Client: The target is the cytotoxic translational repressor of a toxin-antitoxin stability system from Cyanobacteriota: MATRYHLKVHPKVTSEDVHILPEDLKTDFEEIFKPVLQEDPHKCDFLPWHNLTGGLQNYRALEIEWEGDPNAYRLVYRICEKPAPKRVEILSFAEHDPAYEKAKERLRRRRNK

The starting nanobody, numbered sequentially along its chain, is: QVQLQESGGGLVQAGGSLRLSCAASGSDFDSYIFDWDRQAPGKQRELVATIIRSGRTYYADSVKGRFTISRDNAKNTVYLQMNSLKPEDTAVYYCNAFRFPEGGGKEEYWGQGTQVTVSS

Predicted starting complex, target first:
């Protein structure tokens, strides 16, 4: 059987992003999005996703619908196969534009350190 | 643990409508995510629609605007309303219940399927 991916959630996802989500999306983060990524982050079960480019090269976004808008929210993540343990790094989870803005800032700070 | 029984399949002309039902027995209906999948002869099973606990839904591109998944927690039943049916929708339709337990993995249960045949 395939081994689950570990999760590495950026501290600001927990300290900032989650707090401003609608309650249903907070619940879905814990009960659906995290487990889906841990089981198979390449396929993502029923969840749509796409590759990102530019400043977020090698990152992906889960496409999270809200109130009929498929562009409402994004969960930005990366798949890291090595070094062990293999993991999914979650960088941001927010409304569309803030999700990408936060992800870029958090990635830039991480790389400069 | 959940047992699933699909119903409502049958023969229908193109342009017609059908409503599939998936009756769930067992405990914790409200804790499951439900899929409808389909498998046409000679093809791999494909996801058609998903409904999560909160009632939000996800659809395959091929059925968007034509199919609607819904759940009735009081009746422990999931529905698939299929409108504007096409011959390409001909398949066995399966109900699937699943969730992701804290210990890892995917806990899932499948129904036996119901045949939908769309004639031109």
């Amino acid at each position: 059987m395939a081994t689950r991916y570990h999760l590495k959630v950026h501290p600001k996802v927990t300290s900032e992003d989650v707090h401003i989500l609608p309650e249903d999306l907070k619940t879905d983060f814990e009960e659906i999005f995290k487990p889906v990524l841990q089981e198979d982050p390449h396929k993502c079960d029923f969840l749509p996703w796409h590759n990102l480019t530019g400043g977020l090269q090698n990152y992906r976004a889960l496409e999270i619908e809200w109130e009929g808008d498929p562009n409402a929210y994004r969960l930005v993540y990366r798949i890291c196969e090595k070094p062990a343990p293999k993991r999914v790094e979650i960088l941001s989870f927010a409304e569309h534009d803030p999700a990408y803005e936060k992800a870029k800032e958090r990635l830039r700070r991480r790389r400069n350190k | 643990q959940v047992q699933l029984q699909e119903s409502g399949g049958g023969l229908v002309q193109a342009g017609g409508s059908l409503r599939l039902s998936c009756a769930a027995s067992g405990s914790d209906f409200d804790s499951y995510i439900f899929d409808w999948d389909r498998q046409a002869p000679g093809k791999q099973r494909e996801l058609v629609a998903t409904i999560i606990r909160s009632g939000r839904t996800y659809y395959a591109d091929s059925v968007k605007g034509r199919f609607t998944i819904s759940r009735d927690n009081a009746k422990n039943t999931v529905y698939l309303q299929m409108n504007s049916l096409k011959p390409e929708d001909t398949a066995v339709y399966y109900c699937n219940a699943f969730r992701f337990p804290e210990g890892g993995g995917k806990e899932e249960y499948w129904g036996q399927g119901t045949q939908v045949t769309v004639s031109s």

Consultant: All structures and binding effects here are computed, and none is measured.

Client: What does S31->N/I52->L do to the nanobody?

Consultant: Predicted binding is stronger. Position 31, in CDR1, has no lasting target contact either way. In CDR2, leucine rests on target I32 and F46 as isoleucine did. Binder Y58 gains contact with target E65, including a backbone hydrogen bond, while binder F100 loses target E39. A subtle reseating may explain the gain, though neither change is isolated. The pair becomes the baseline.

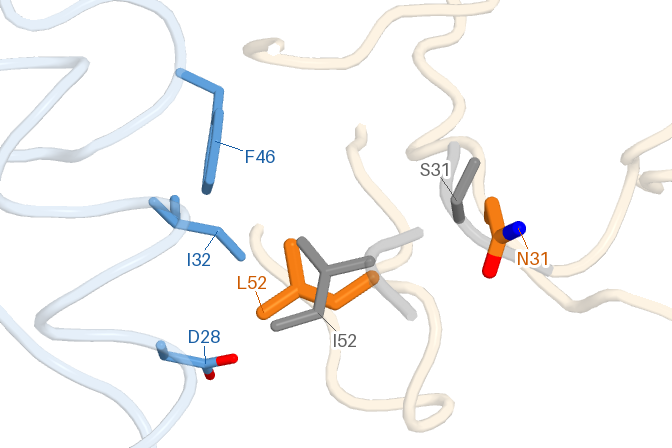
I52->L/S31->N is shown near target D28, I32 and F46, with old side chains gray, new ones orange and target residues blue. In every panel, a dashed line is a polar contact in that particular model; the text counts only contacts that most of the models share.

Client: How about R53->Y/Y58->L, both in CDR2?

Consultant: The calculation strongly disfavors it and finds no reliable binding arrangement. In the baseline, R53 forms a salt bridge with target E31, and Y58 lies against target F46, L47, P48 and E65. Losing either the charge or the broad aromatic ring could be responsible.

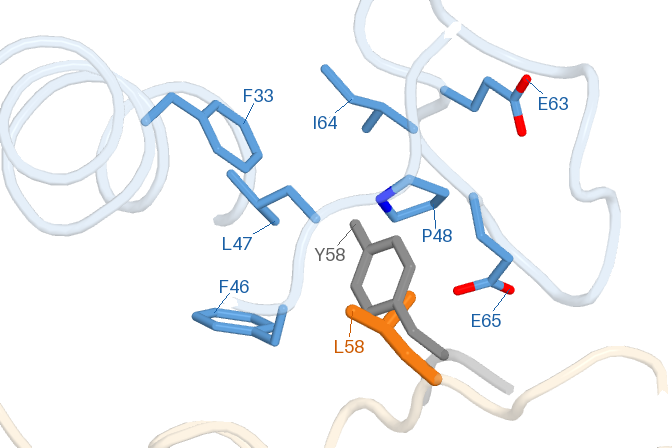
Y58->L is shown with target F46, L47, P48 and E65.

Client: And T50->Y/T57->Y in the same loop?

Consultant: Predicted binding is much weaker, with no dependable model of the complex. T50 sits against target F46, while T57 only grazes target E65. Tyrosine is far larger than threonine, so crowding is plausible, particularly at 50.

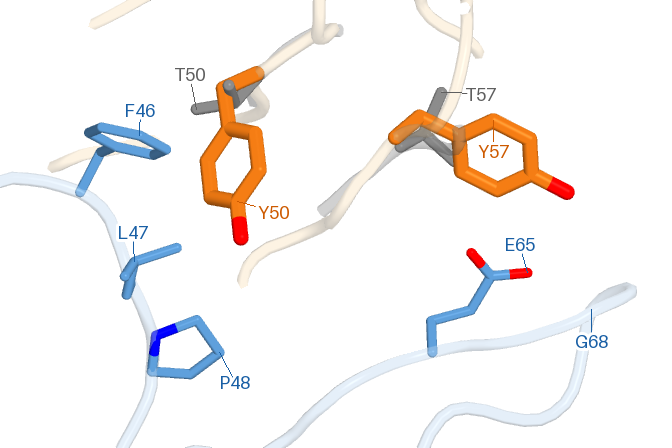
T50->Y/T57->Y is shown near target F46, L47, P48 and E65.

Client: What happens with I33->T in CDR1?

Consultant: It is heavily disfavored by the calculation. Isoleucine nestles against target I32, which the smaller, more polar threonine hardly reaches. Binder L52 and S54 pick up contacts around target D24 and D28, but binder Y58 loses target E65, and binder G105 loses its bond to target E39. This hydrophobic contact apparently helps position the whole nanobody.

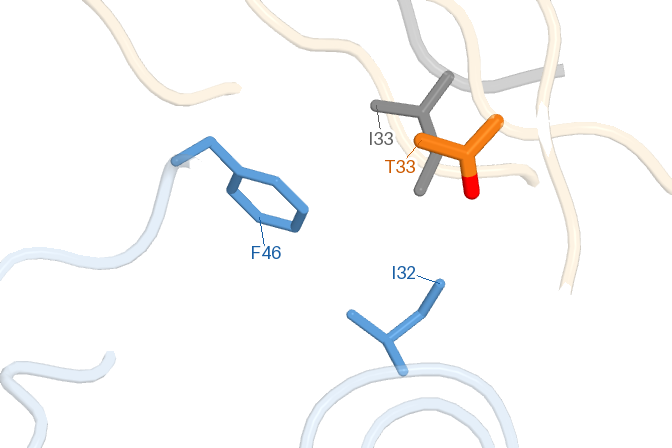
I33->T is shown beside target I32 and F46.

Client: Take Y58->F/F98->Y, in CDR2 and CDR3.

Consultant: Predicted binding becomes far weaker, and the placement is uncertain. Both baseline rings touch target F46. Phenylalanine at 58 lacks the hydroxyl available to bond with the backbone of target E65, while tyrosine at 98 adds a polar group at a hydrophobic contact. Either could be costly.

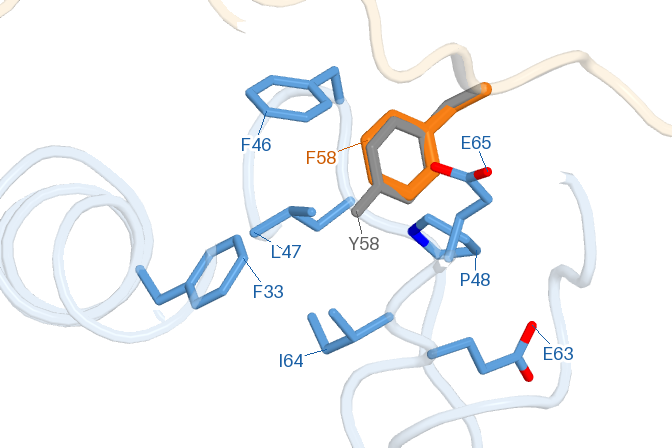
Y58->F is laid onto the earlier design's pose near target F46, P48 and E65.

Client: What about E102->P/K106->R in CDR3?

Consultant: The calculation favors this step. E102 has no consistent target contact, and proline just brushes target R4. Arginine keeps lysine's salt bridge to target D45 and also lies against that residue. The broader charged group, a stiffer loop or the removal of a negative charge near an acidic surface might each help. Both changes join the baseline.

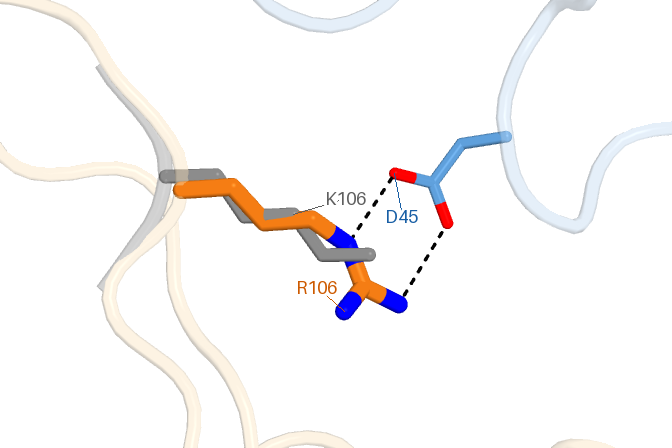
K106->R is shown with target D45.

Client: How does R56->S fare in CDR2?

Consultant: It gives stronger predicted binding. Arginine has salt bridges to target D24 and D28 and leans on target E65 and W66. Serine gives those up and hydrogen-bonds to both the side chain and backbone of E65. Binder T57 also bonds to E65 through its backbone, and binder S54 now touches target D24 and bonds to D28. The smaller residue seems to let the loop settle into a network worth more than the salt bridges. S56 is carried forward.

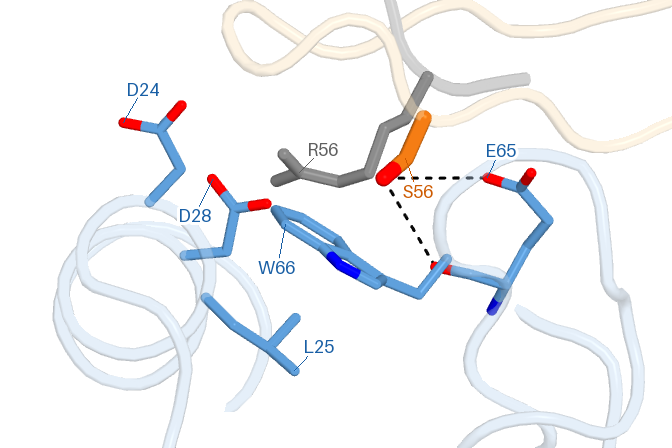
R56->S is shown among target D24, D28, E65 and W66.

Client: What comes of L52->V/F100->L, in CDR2 and CDR3?

Consultant: Predicted binding is much weaker. Valine still reaches target I32 and F46. However, F100 spans I32, P35 and V36 on the target's helix, and leucine keeps only I32. Binder S56 and Y58 each lose a hydrogen bond to target E65, despite new contacts from binder I33 and P102. Shrinking both side chains probably loosens the fit.

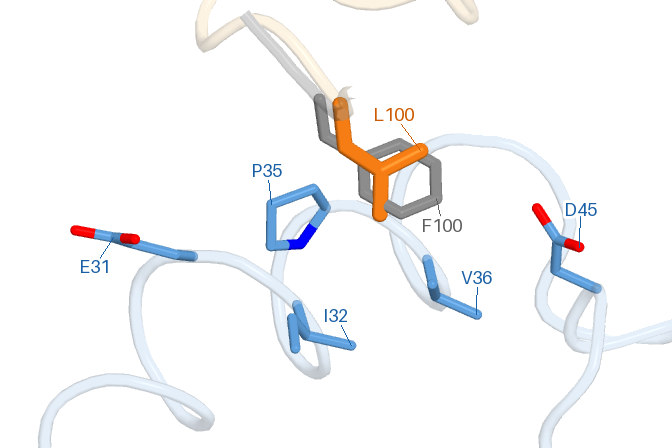
F100->L is shown against target I32, P35 and V36.

Client: And T50->N/L52->I in CDR2?

Consultant: The calculation disfavors it by a wide margin. Asparagine leaves target F46 and only skims target D45 and L47. Isoleucine also leaves F46, touching target D28, I32 and F33. Binder R53 gains a salt bridge to target D24, but binder Y58 and G105 lose hydrogen bonds. Isoleucine reaches F46 in the starting design, which casts suspicion on asparagine without isolating it.

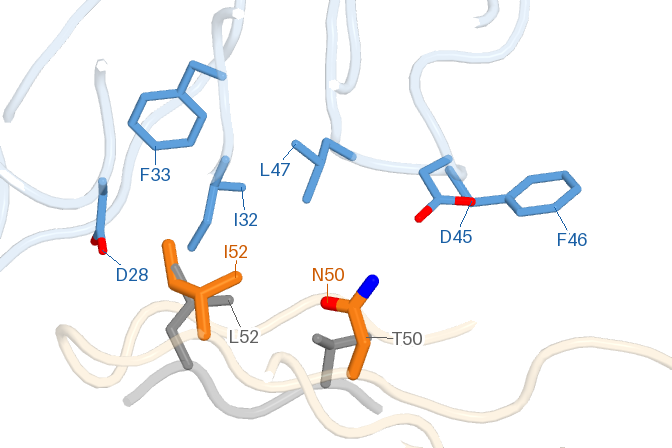
L52->I/T50->N is shown near target I32, F33, F46 and L47.

Client: What does T50->D do by itself?

Consultant: Predicted binding is far weaker, and no trustworthy complex emerges. Aspartate replaces threonine's contact with target F46 by a negative charge. Burying that charge against an aromatic ring, near acidic target D45, is likely expensive.

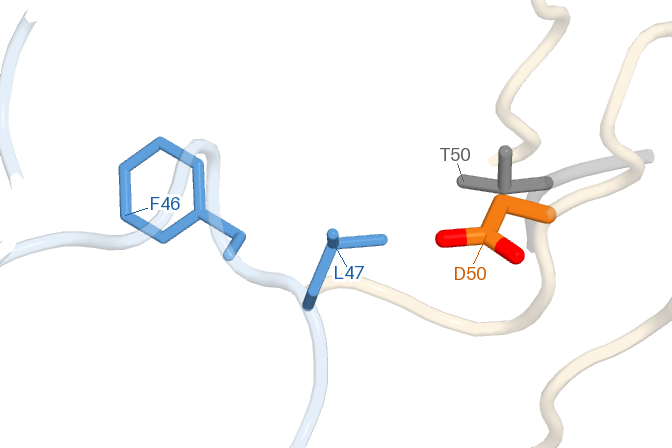
T50->D is shown next to target F46 and L47.

Client: How about P102->K in CDR3?

Consultant: Predicted binding is essentially unchanged. Lysine, like proline, makes only glancing contact with target R4. This position appears peripheral, and proline's rigidity seems unnecessary. The baseline keeps P102.

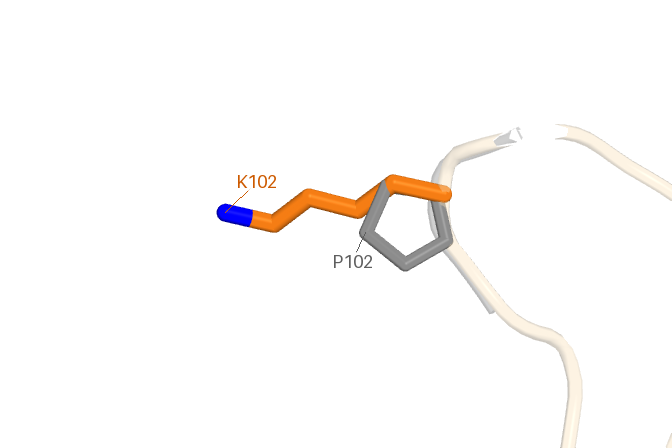
P102->K is shown, with no target residue close enough to be drawn.

Client: What is the result of L52->W/F100->K?

Consultant: It is strongly disfavored by the calculation, which cannot place the nanobody with confidence. Tryptophan may be too bulky where L52 meets target I32 and F46. Lysine brings a charge to the hydrophobic helix surface that F100 covers. Their effects cannot be separated.

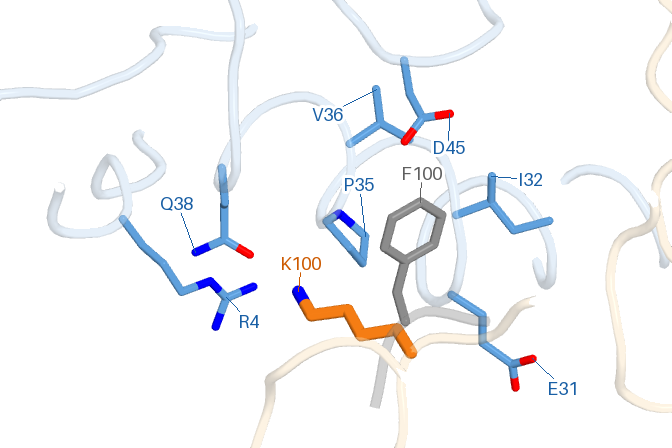
F100->K is laid onto the earlier design's pose near target I32, P35 and V36.

Client: And T50->I/F100->L?

Consultant: Predicted binding is weaker. Isoleucine preserves threonine's contact with target F46, but leucine retains only target P35 from phenylalanine's patch. Binder S56 loses a hydrogen bond to target E65, and binder G105 loses its bond to target E39. Reduced helix coverage may be the cost, although isoleucine could contribute.

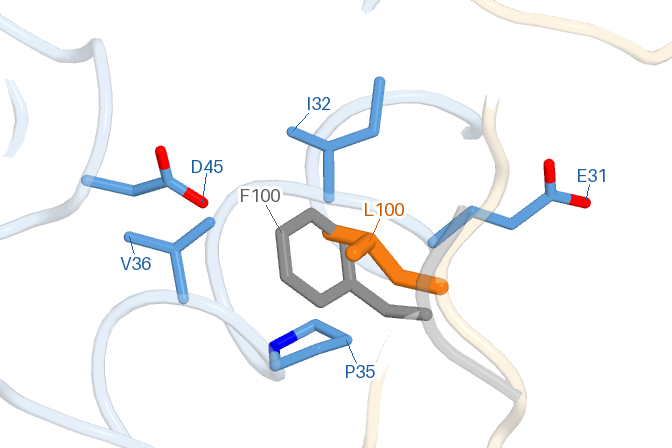
F100->L is shown alongside target I32, P35 and V36.

Client: What about F100->L/R106->K, both in CDR3?

Consultant: This step is disfavored by the calculation. Lysine maintains arginine's salt bridge with target D45. Leucine touches target I32 and P35 but misses V36, as in the other leucine variants. That pattern suggests the helix needs the reach of phenylalanine's ring, though F100->L never appears alone.

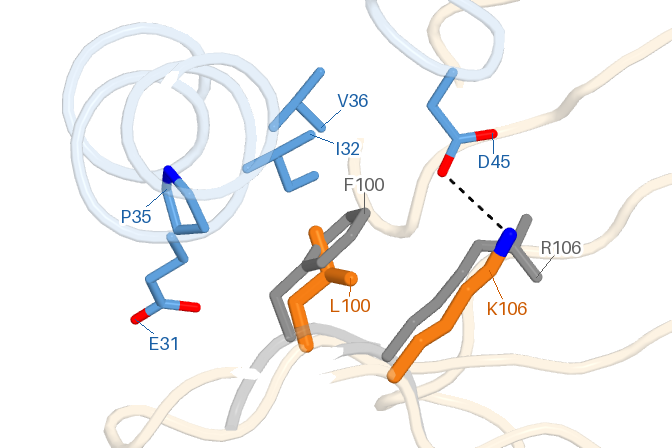
F100->L/R106->K is shown with target I32, P35, V36 and D45.

Client: How does G104->P do in that loop?

Consultant: The calculation strongly disfavors it, leaving the binding arrangement unresolved. Glycine only lightly touches target R4 and E39, so its contacts explain little. Proline restricts the backbone and may prevent the turn that presents neighboring binder G105 to E39.

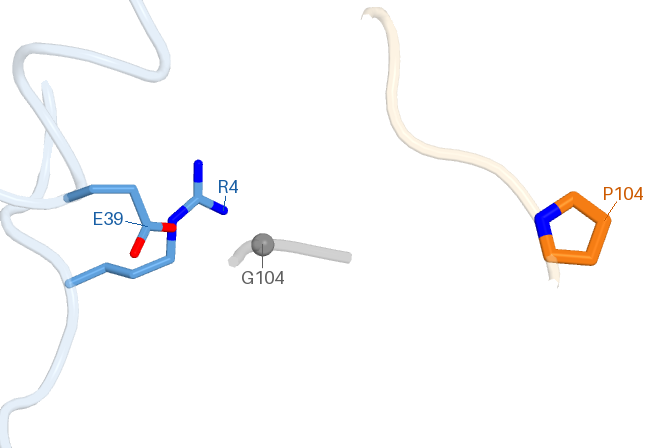
G104->P is laid onto the earlier design's pose near target R4 and E39.

Client: And next door, G105->N/R106->Y?

Consultant: Predicted binding is much weaker, without a credible placement. In the baseline, G105 bonds through its backbone to target E39, and R106 pairs with target D45. Tyrosine cannot form that salt bridge, and asparagine may distort or crowd the loop.

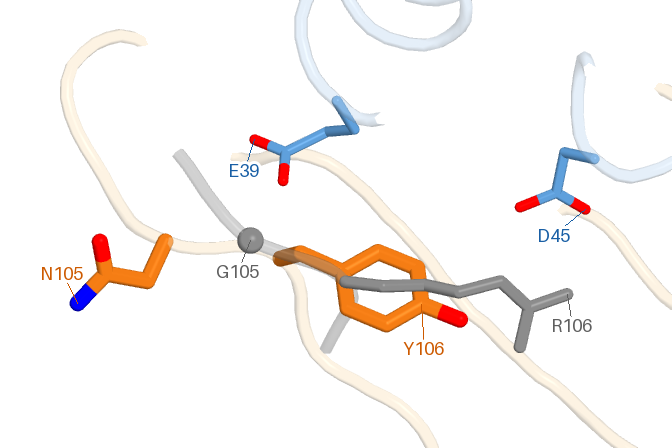
R106->Y/G105->N is laid onto the earlier design's pose near target E39 and D45.

Client: What happens with S54->K/Y58->V in CDR2?

Consultant: The pair is heavily disfavored by the calculation. Lysine still touches target D24 but loses serine's hydrogen bond to D28. Valine keeps target F46 and P48 while giving up tyrosine's contacts with target L47, I64 and E65. Binder I33 gains target F46, but binder S56 loses its bond to the E65 backbone. Both changes plausibly erode the loop's hydrogen-bond network.

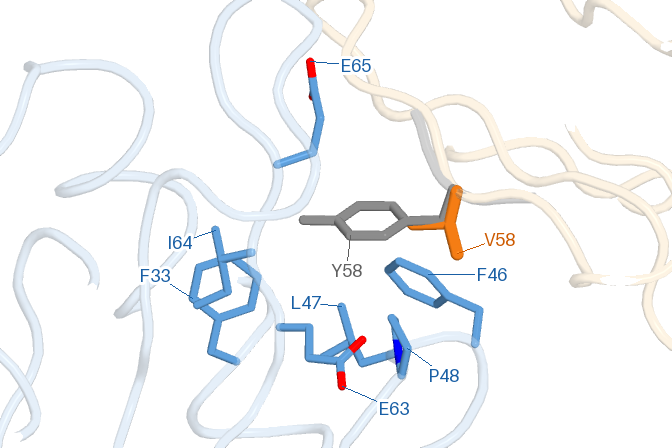
Y58->V is shown with target F46, L47, P48, I64 and E65.

Client: And R53->K/Y58->I?

Consultant: It yields far weaker predicted binding. R53 only grazes target T27 and E31 in this baseline, whereas lysine forms a salt bridge with E31. Isoleucine, like valine, reaches only target F46 and P48. Binder I33, L52 and S54 gain contacts, while framework L47 of the binder loses target F46. The new salt bridge apparently cannot make up for tyrosine's lost reach and hydrogen bond.

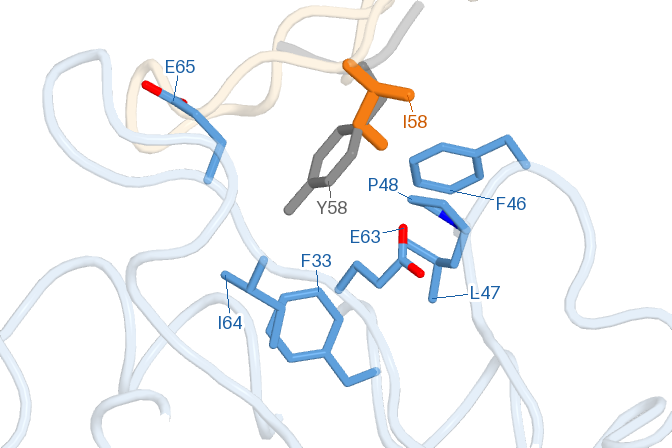
Y58->I is shown near target F46, L47, P48, I64 and E65.

Client: Which design comes out best overall?

Consultant: The baseline carrying S31->N/I52->L/R56->S/E102->P/K106->R has much stronger predicted binding than the start, and its interface is modelled with confidence. Its sequence is: QVQLQESGGGLVQAGGSLRLSCAASGSDFDNYIFDWDRQAPGKQRELVATILRSGSTYYADSVKGRFTISRDNAKNTVYLQMNSLKPEDTAVYYCNAFRFPPGGGREEYWGQGTQVTVSS

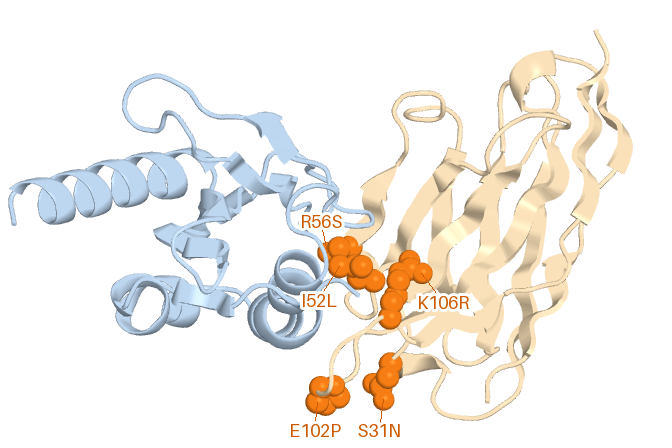
The whole final complex is shown with the target pale blue, the binder pale orange and side chains that differ from the start as orange spheres.

Client: What does this target want from a binder?

Consultant: The predictions favor a closely fitted hydrophobic center. Target F46 is surrounded by binder L47, T50, L52, Y58 and F98, while binder I33, L52 and F100 cover target I32. That calls for hydrophobic side chains at 33 and 52, a compact uncharged one at 50, and aromatic rings at 58 and 100. Tyrosine at 58 offers both reach and a hydrogen bond, and phenylalanine at 100 extends to target P35 and V36. The evidence for 52, 58 and 100 comes from paired changes, so it is less direct.

Around that center, the calculation favors short polar residues at binder 54 and 56, bonding to target D28 and E65. It also favors keeping binder G104 and G105 near target E39, with a positive charge at 106 facing target D45. Binder position 102 looks tolerant.

The predictions argue against negative charge at binder 50, threonine at 33, proline at 104 and smaller replacements for the rings at 58 and 100. Although this surface is acidic, extra salt bridges do not guarantee stronger predicted binding: at binder 56, serine is favored over arginine.